# Reading mutations in a minibinder for an NADH dehydrogenase assembly factor

The starting design is a 68-residue helical minibinder that lays its second helix, the following loop and its third helix against NADH dehydrogenase [ubiquinone] 1 alpha subcomplex assembly factor 3 from Rhodospirillales. Every structure here is predicted, and every verdict on binding is drawn from those predictions, never from measurement.

Target sequence: MDITPLVPGSLKVVQGYGDCRFRISGKVHEGSVLIFPEFVVSWDVVDVSTTALMALVPLVAETEIELLLLGTGKTAFFLEKTLRQAFREHGIALEGMDTGAACRTYNVLATEGRRVAAALIAVD

Starting design: MSLKDQIYEYAEEYIEEDGLDAKNARNVATIFYGLYKSGAFKAVKSDEDALEYFKSSFDDNFEIKRNR

Folding the sequences together gives this model.
């Protein structure tokens, strides 16, 4: 009997967060994550830093997103000009906010069909 | 065969067999490998463990079910 493979079609959206985890499309993800409309990748970053964000530039450059939301957890984080410029050189706007706001904003924009991703620092 | 080659080969196999979007499958592989090399997966200490972690994560992302 021929087994037809499952076609990936569900939009990845954040259904819940807290206790250092996220529920995304019915699955629980421990720790920080990178969420895209089509997939989620674990991101083992506890505290946001310019170094950690700069490392993302070559990784997301080919994903054709236009906006990367940054959920900074509970810590205010200053987005340095050189960091913003590095993303802008690949056509990516970078916007920082608390993790909860980032989850809600990502869900709205992704549901609207925007080319958005979010880097979300896990919170308690 | 290197971990990088094995990760990309796994992703490519699913593109051909399961009709996954080639761009998304390659993006997951590229991001995973880059994060692994940067030390982002602290509990993963060997290439063998990384490959198994990648396969599990990849299958979950695309809701792939395999016979075992």
């Amino acid at each position: 009997m021929d087994i037809t493979p499952l076609v990936p079609g569900s939009l990845k959206v954040v259904q819940g967060y807290g206790d250092c985890r996220f529920r995304i499309s019915g699955k629980v993800h421990e720790g920080s994550v990178l969420i895209f409309p089509e997939f989620v990748v674990s991101w083992d970053v506890v505290d946001v830093s310019t170094t950690a964000l700069m490392a993302l530039v070559p990784l997301v450059a080919e994903t054709e997103i236009e906006l990367l939301l940054l959920g900074t957890g509970k810590t205010a984080f200053f987005l340095e000009k050189t960091l913003r410029q590095a993303f802008r050189e690949h056509g990516i706007a970078l916007e920082g906010m608390d993790t909860g706001a980032a989850c809600r904003t990502y869900n709205v924009l992704a549901t609207e069909g925007r080319r958005v991703a979010a880097a979300l620092i896990a919170v308690d | 065969m290197s971990l990088k080659d094995q990760i990309y080969e796994y992703a490519e196999e699913y593109i051909e067999e399961d009709g996954l979007d080639a761009k998304n499958a390659r993006n997951v592989a590229t991001i995973f490998y880059g994060l692994y090399k940067s030390g982002a997966f602290k509990a993963v200490k060997s290439d063998e463990d990384a490959l198994e972690y990648f396969k599990s994560s990849f299958d979950d992302n695309f809701e792939i079910k395999r016979n075992r």

On helix 2, N27, V28, I31 and L35 cover a largely hydrophobic patch formed by target F36, F39, V41, W43 and L59. Hydrogen bonds run alongside it, from N61 to target K12 and V40, Y53 to target S42, and K42 to target D44.

Residues belong to the binder unless marked as the target's. Each design is compared with the parent sequence, which is the starting design until an improvement replaces it.

## D18A + A40Y + N61H + F62M

D18 has no lasting contact, A40 grazes target D44, and F62 grazes target E38. N61 hydrogen-bonds to target K12 and V40 and rests against target F39. What happens when all four change?

The set is predicted to be very harmful, and the binder cannot be placed reliably. Histidine may not reproduce the hydrogen bonding of N61, though the other mutations could contribute.

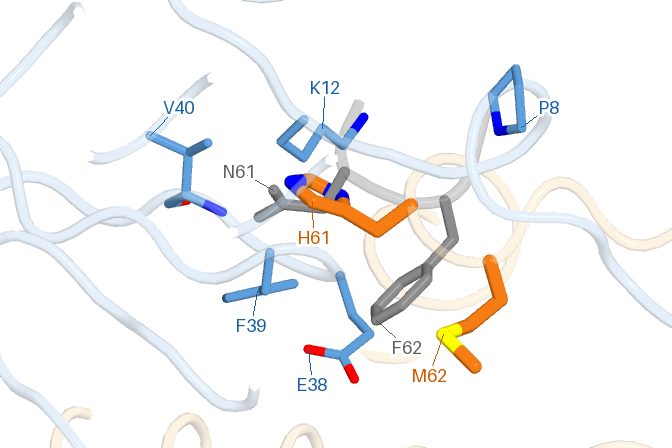
N61H and F62M near target K12, E38, F39 and V40, with old side chains in gray, new ones in orange and target residues in blue. Only one of the repeated predictions is pictured each time, with dashes for its possible hydrogen bonds; the description keeps to bonds found in a majority of the models.

## D18E + I31V + S57Q + E63G

I31 lies against target F36, F39, V41 and L59, S57 skims target V40, and D18 and E63 make no regular contact. How does this combination fare?

It is predicted to be harmless but no improvement, so the parent sequence stays. V31, one carbon smaller, keeps only target F39 and V41, while Q57 brushes target V40, V41 and S42. The patch seems to tolerate a modest trim.

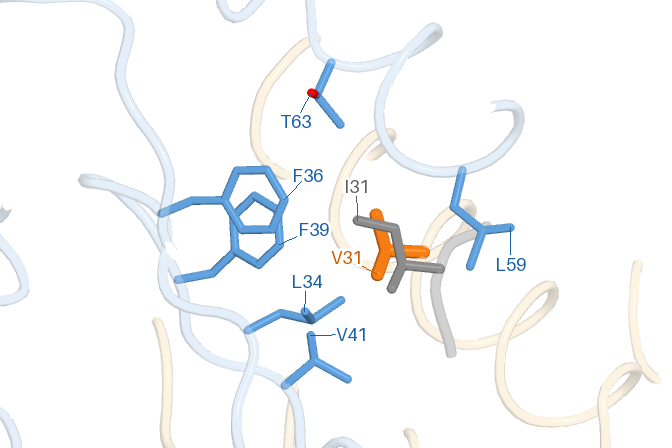
I31V among target L34, F36, F39, V41, L59 and T63.

## D18T + G34F

D18 is free of steady contacts, and G34 only just reaches target L59. What do threonine and phenylalanine do here?

They are expected to hurt badly, leaving no dependable binding pose. Glycine lets a helix approach a surface closely, so a ring at position 34 may simply lack room.

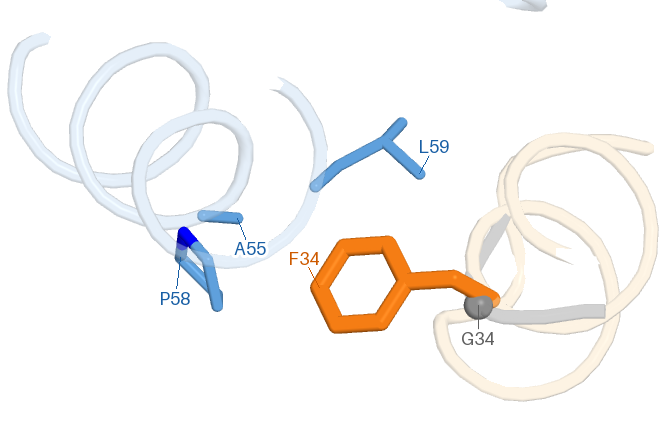
G34F beside target A55, P58 and L59.

## V28L + G34A + S57V

V28 rests on target F39, while G34 and S57 lightly touch target L59 and V40, respectively. What follows from making all three more hydrophobic?

This design is predicted to bind worse, and its position is uncertain. Even a methyl group might crowd position 34, but the effects cannot be separated.

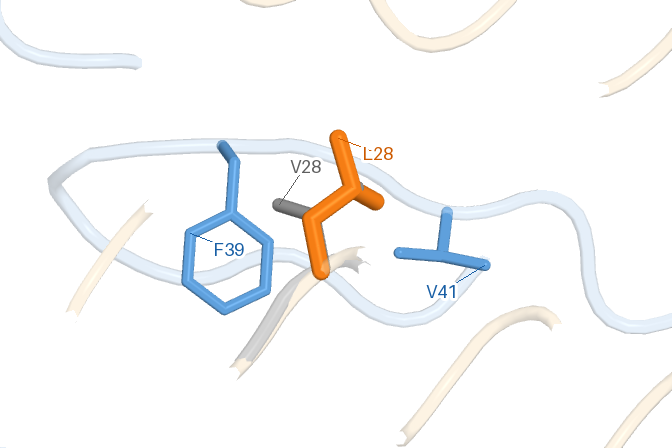
V28L near target F39 and V41, with the variant laid onto the earlier design's pose.

## F41L + N61G

F41 leans on target S42, and N61 bonds to the backbone of target V40. How does the complex respond to two smaller residues?

The pair is predicted to destabilize it severely, and no clear pose emerges. Glycine cannot make a side-chain hydrogen bond and tends to loosen helices, while leucine gives up a flat ring. Either loss could matter.

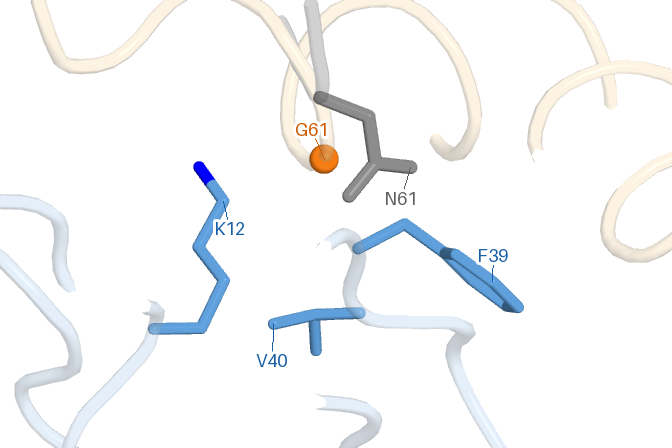
N61G next to target K12, F39 and V40.

## G34S + S57P + N61K

G34 and S57 make glancing contacts with target L59 and V40, whereas N61 holds target K12, F39 and V40. What is the effect of these replacements?

The mutations are expected to hurt, and the binder's placement becomes unreliable. Proline may disrupt helix 3, and lysine would bring a positive charge near target K12.

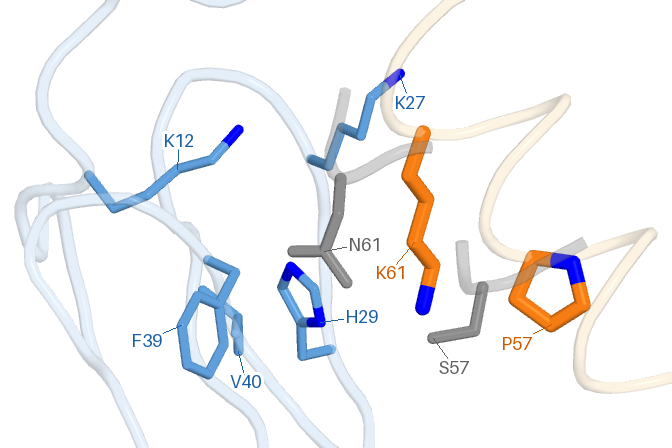
N61K and S57P near target K12, K27, F39 and V40, with the variant superimposed on the earlier pose.

## N24W + L35K + F41Y + K42L

N24 meets target E38, L35 sits against target W43 and L59, F41 touches target S42, and K42 contacts target D44. Where does changing all four lead?

Much worse binding is predicted, with no trustworthy pose. L35K is a plausible cause, since burying a charge against hydrophobic side chains is costly, but it is not tested alone.

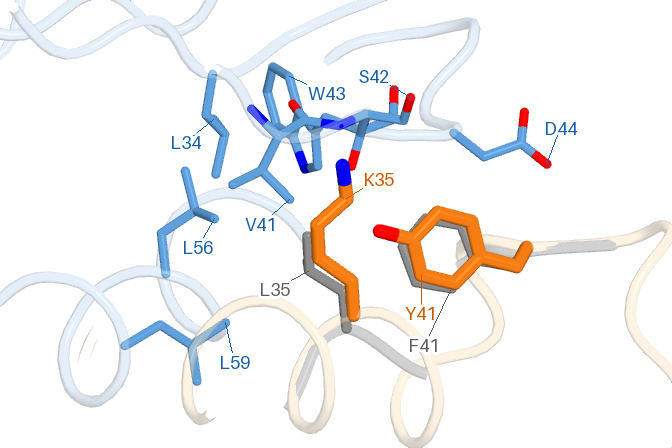
L35K and F41Y near target S42, W43 and L59, with the variant laid onto the earlier pose.

## L35A + N61Q

L35 covers target W43 and L59, and N61 bonds to target K12 and V40. What if the first shrinks and the second lengthens?

This is predicted to be harmful, and the docking is unresolved. Alanine probably leaves hydrophobic surface uncovered, and glutamine's extra carbon may misplace its amide.

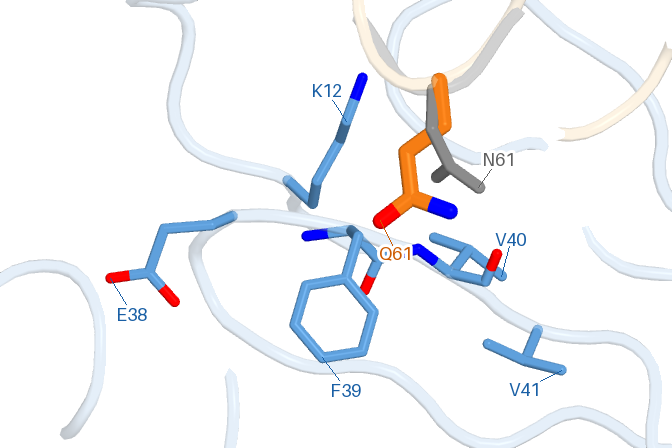
N61Q near target K12, F39 and V40, with the variant superimposed on the earlier pose.

## E9A + S57Q

E9 on helix 1 has no lasting target contact, and S57 on helix 3 skims target V40. What does this pair do?

It is expected to help greatly, and this design becomes the parent sequence. Q57 hydrogen-bonds to the backbone of target S42, plausibly because glutamine reaches farther than serine, while K42 loses some contact with target D44. S57Q earlier gave neither this bond nor a gain, so its effect may depend on context, and E9A may contribute indirectly.

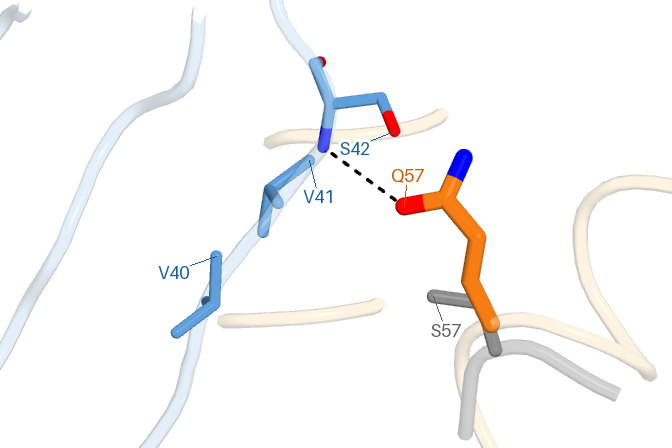
S57Q alongside target V40, V41 and S42.

## N24A + N27H + V28F + I31V

All four residues touch target F39. N24 also meets target E38, N27 meets target T63, and I31 spans target F36, V41 and L59. How does this remodelled helix 2 compare?

Predicted binding is about the same, and the parent sequence is kept. H27 bonds to the backbone of target E62 and T63, F28 adds target V41, and A24 retains target E38. However, V31 makes only faint contacts, L35 shifts from target W43 to V41, and Y53 and Q57 lose their bonds to target S42. Gains and losses appear to cancel.

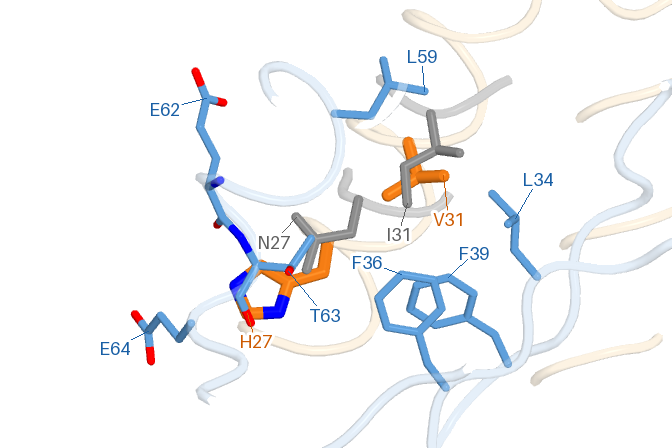
I31V and N27H near target F36, F39, L59, E62 and T63.

## K23N + V28H + A43R

K23 forms a salt bridge with target E64, V28 touches target F39, and A43 grazes target D44. What comes of rearranging these polar and charged groups?

The mutations are predicted to destabilize the complex. N23 loses target E64, H28 still touches target F39, and R43 merely grazes target D44. Q57 also loses its bond to target S42, and L35 leaves target W43. The lost polar links seem to go uncompensated.

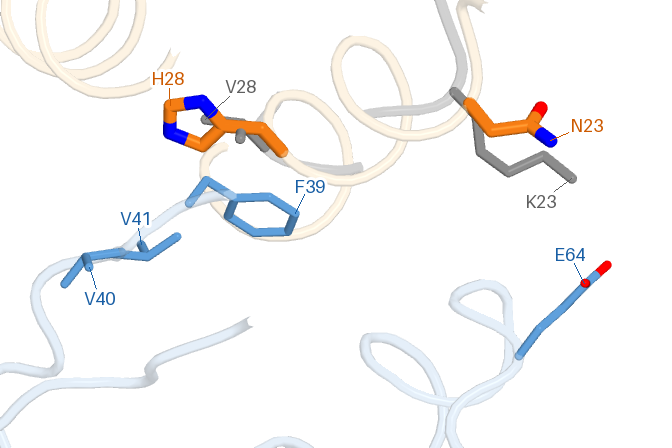
V28H and K23N near target F39, V41 and E64.

## I31F + F62M

I31 sits in the middle of the hydrophobic patch, and F62 brushes target E38. How does the interface respond to gaining one ring and losing another?

The design is predicted to bind far worse. F31 reaches target L34, V60 and T63 but loses target V41, and M62 has no regular contact. K23, N27 and L35 lose contacts with target E64, T63 and W43, respectively. The larger ring may push helix 2 out of position, so touching more residues need not mean fitting better.

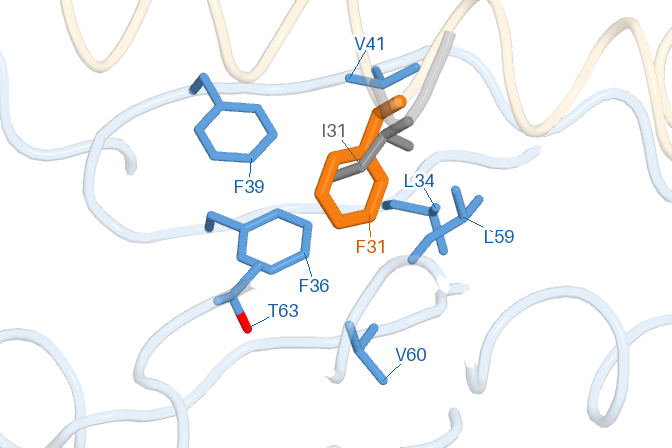
I31F among target L34, F36, F39, L59, V60 and T63.

## N24D + F62L

N24 lies against target E38 and F39, and F62 just reaches target E38. What do two substitutions of similar size do?

They are predicted to be strongly harmful, with no credible pose. Aspartate is shaped like asparagine but negatively charged, so repulsion from target E38 is a reasonable guess. Losing the F62 ring may also count.

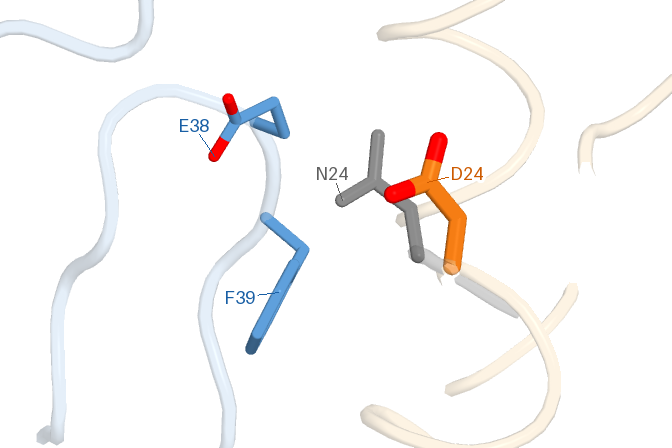
N24D beside target E38 and F39, with the variant laid onto the earlier pose.

## N27L + N61S

N27 touches target F39 and T63, while N61 touches target F39 and bonds to target K12 and V40. What happens without these two asparagines?

The change is expected to hurt a great deal. L27 keeps both contacts and adds target E62, and S61 keeps both hydrogen bonds but loses target F39. Such small differences do not readily explain the drop, although every design replacing N61 has been predicted to bind worse.

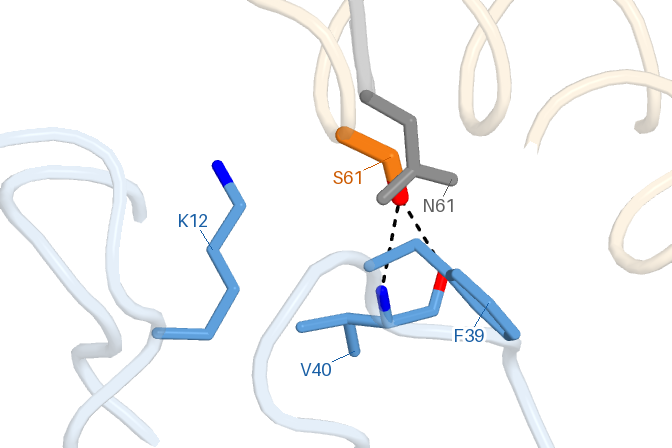
N61S next to target K12, F39 and V40.

## V28L + I31D + F41M + K42D

V28 and I31 share target F39, F41 rests on target S42, and the backbone of K42 bonds to target D44. How does this set perform?

It is predicted to destabilize the complex greatly, leaving the pose undetermined. D31 would bury a charge in the hydrophobic patch, and D42 would put one acid near another.

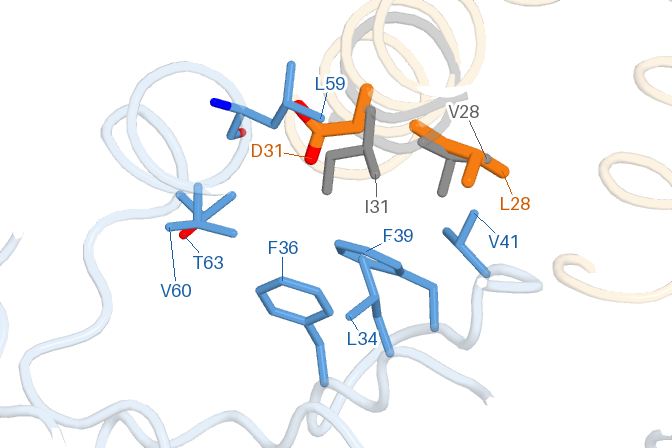
I31D and V28L near target F36, F39, V41 and L59, with the variant superimposed on the earlier pose.

## V28F + S38K + F41Y + S56D

V28 contacts target F39 and F41 contacts target S42, while neither serine has a steady partner. What results from enlarging all four?

The set is predicted to be helpful and is carried forward as the parent sequence. F28 spans target F39 and V41, K38 reaches target A55, and Y41 adds a hydrogen bond to the backbone of target S42. D56 makes no lasting contact, but F62 now meets target F39. Broader coverage and the new bond are likely contributors. F41Y also appeared in a much poorer design, where its companions may have been responsible.

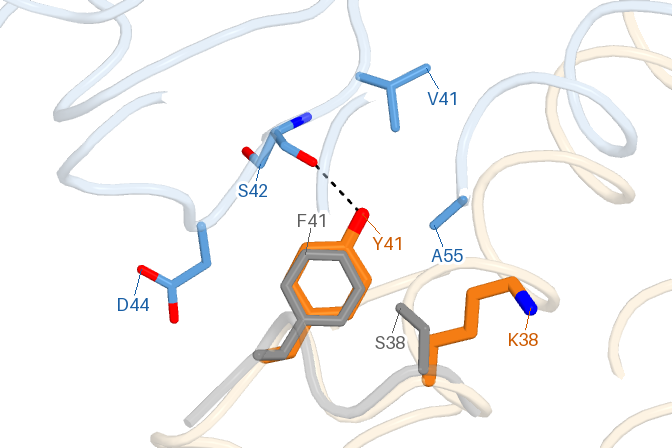
F41Y and S38K near target V41, S42, D44 and A55.

## N24A + A40I

N24 touches target E38, and A40 in the loop grazes target D44. What does a smaller residue at one site and a larger one at the other do?

This design is predicted to bind better and becomes the parent sequence. A24 keeps target E38, I40 lies against target W43, D44 and V45, and Y41 gains contact with target D44. Isoleucine probably extends the hydrophobic interface, though the two mutations share the credit.

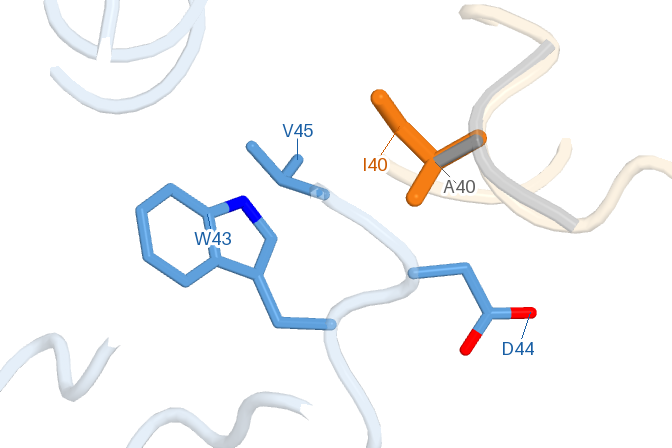
A40I against target W43, D44 and V45.

## D18E + A43K + Y53M

D18 and A43 have no regular contacts in the parent sequence, while Y53 hydrogen-bonds to target S42. What is the net effect of replacing them?

The mutations are predicted to stabilize the complex, and all three are kept. E18 still has no steady partner, K43 grazes target D44, and M53 only brushes target S42. Q57 gains a second hydrogen bond to target S42, perhaps taking over from the tyrosine, and K43 may add a weak attraction to target D44.

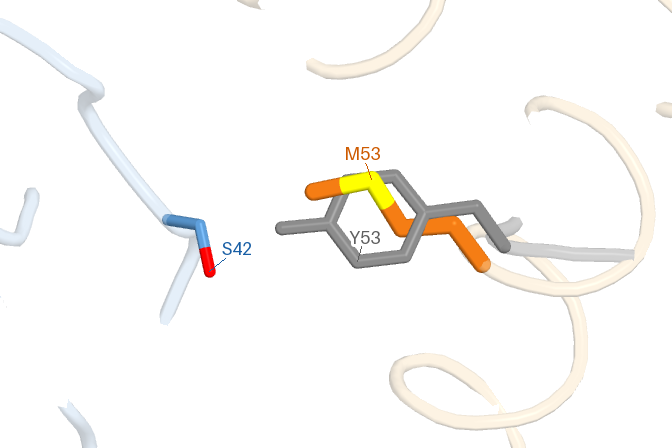
Y53M beside target S42.

## The resulting binder

The best design overall carries E9A + D18E + N24A + V28F + S38K + A40I + F41Y + A43K + Y53M + S56D + S57Q. It is predicted to bind far better than the starting design, with a confidently modelled interface.

Final sequence: MSLKDQIYAYAEEYIEEEGLDAKAARNFATIFYGLYKKGIYKKVKSDEDALEMFKDQFDDNFEIKRNR

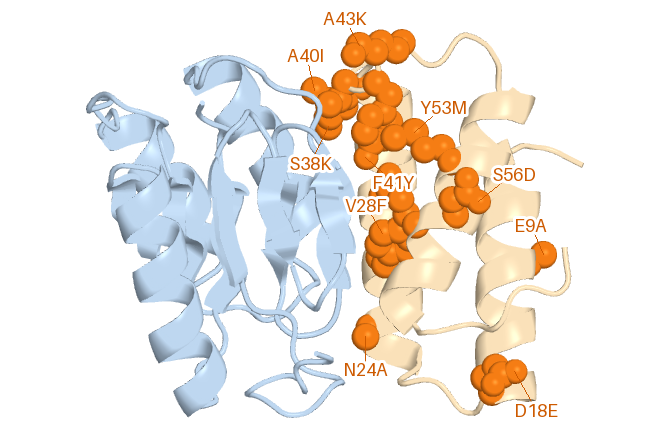
The whole final complex, with the target in pale blue, the binder in pale orange and side chains that differ from the start as orange spheres.

## What this target wants

The predictions favor a well-fitted hydrophobic face on helix 2: phenylalanine at 28 over target F39 and V41, isoleucine at 31 (valine is tolerated), and leucine at 35 against target W43 and L59. Isoleucine at 40 and lysine at 38 widen that face.

Along its edge, they favor hydrogen bonds to the target's strand: glutamine at 57 and tyrosine at 41 for target S42, and asparagine at 61 for target V40. Lysine at 23 suits the area around target E62 and E64, and alanine is enough at 24.

They disfavor charges at 31 or 35, a large ring at 31, anything bigger than glycine at 34, acids facing target E38 or D44, and replacing N61 or F62. Because every mutation was tested alongside others, these preferences are inferences from patterns across designs.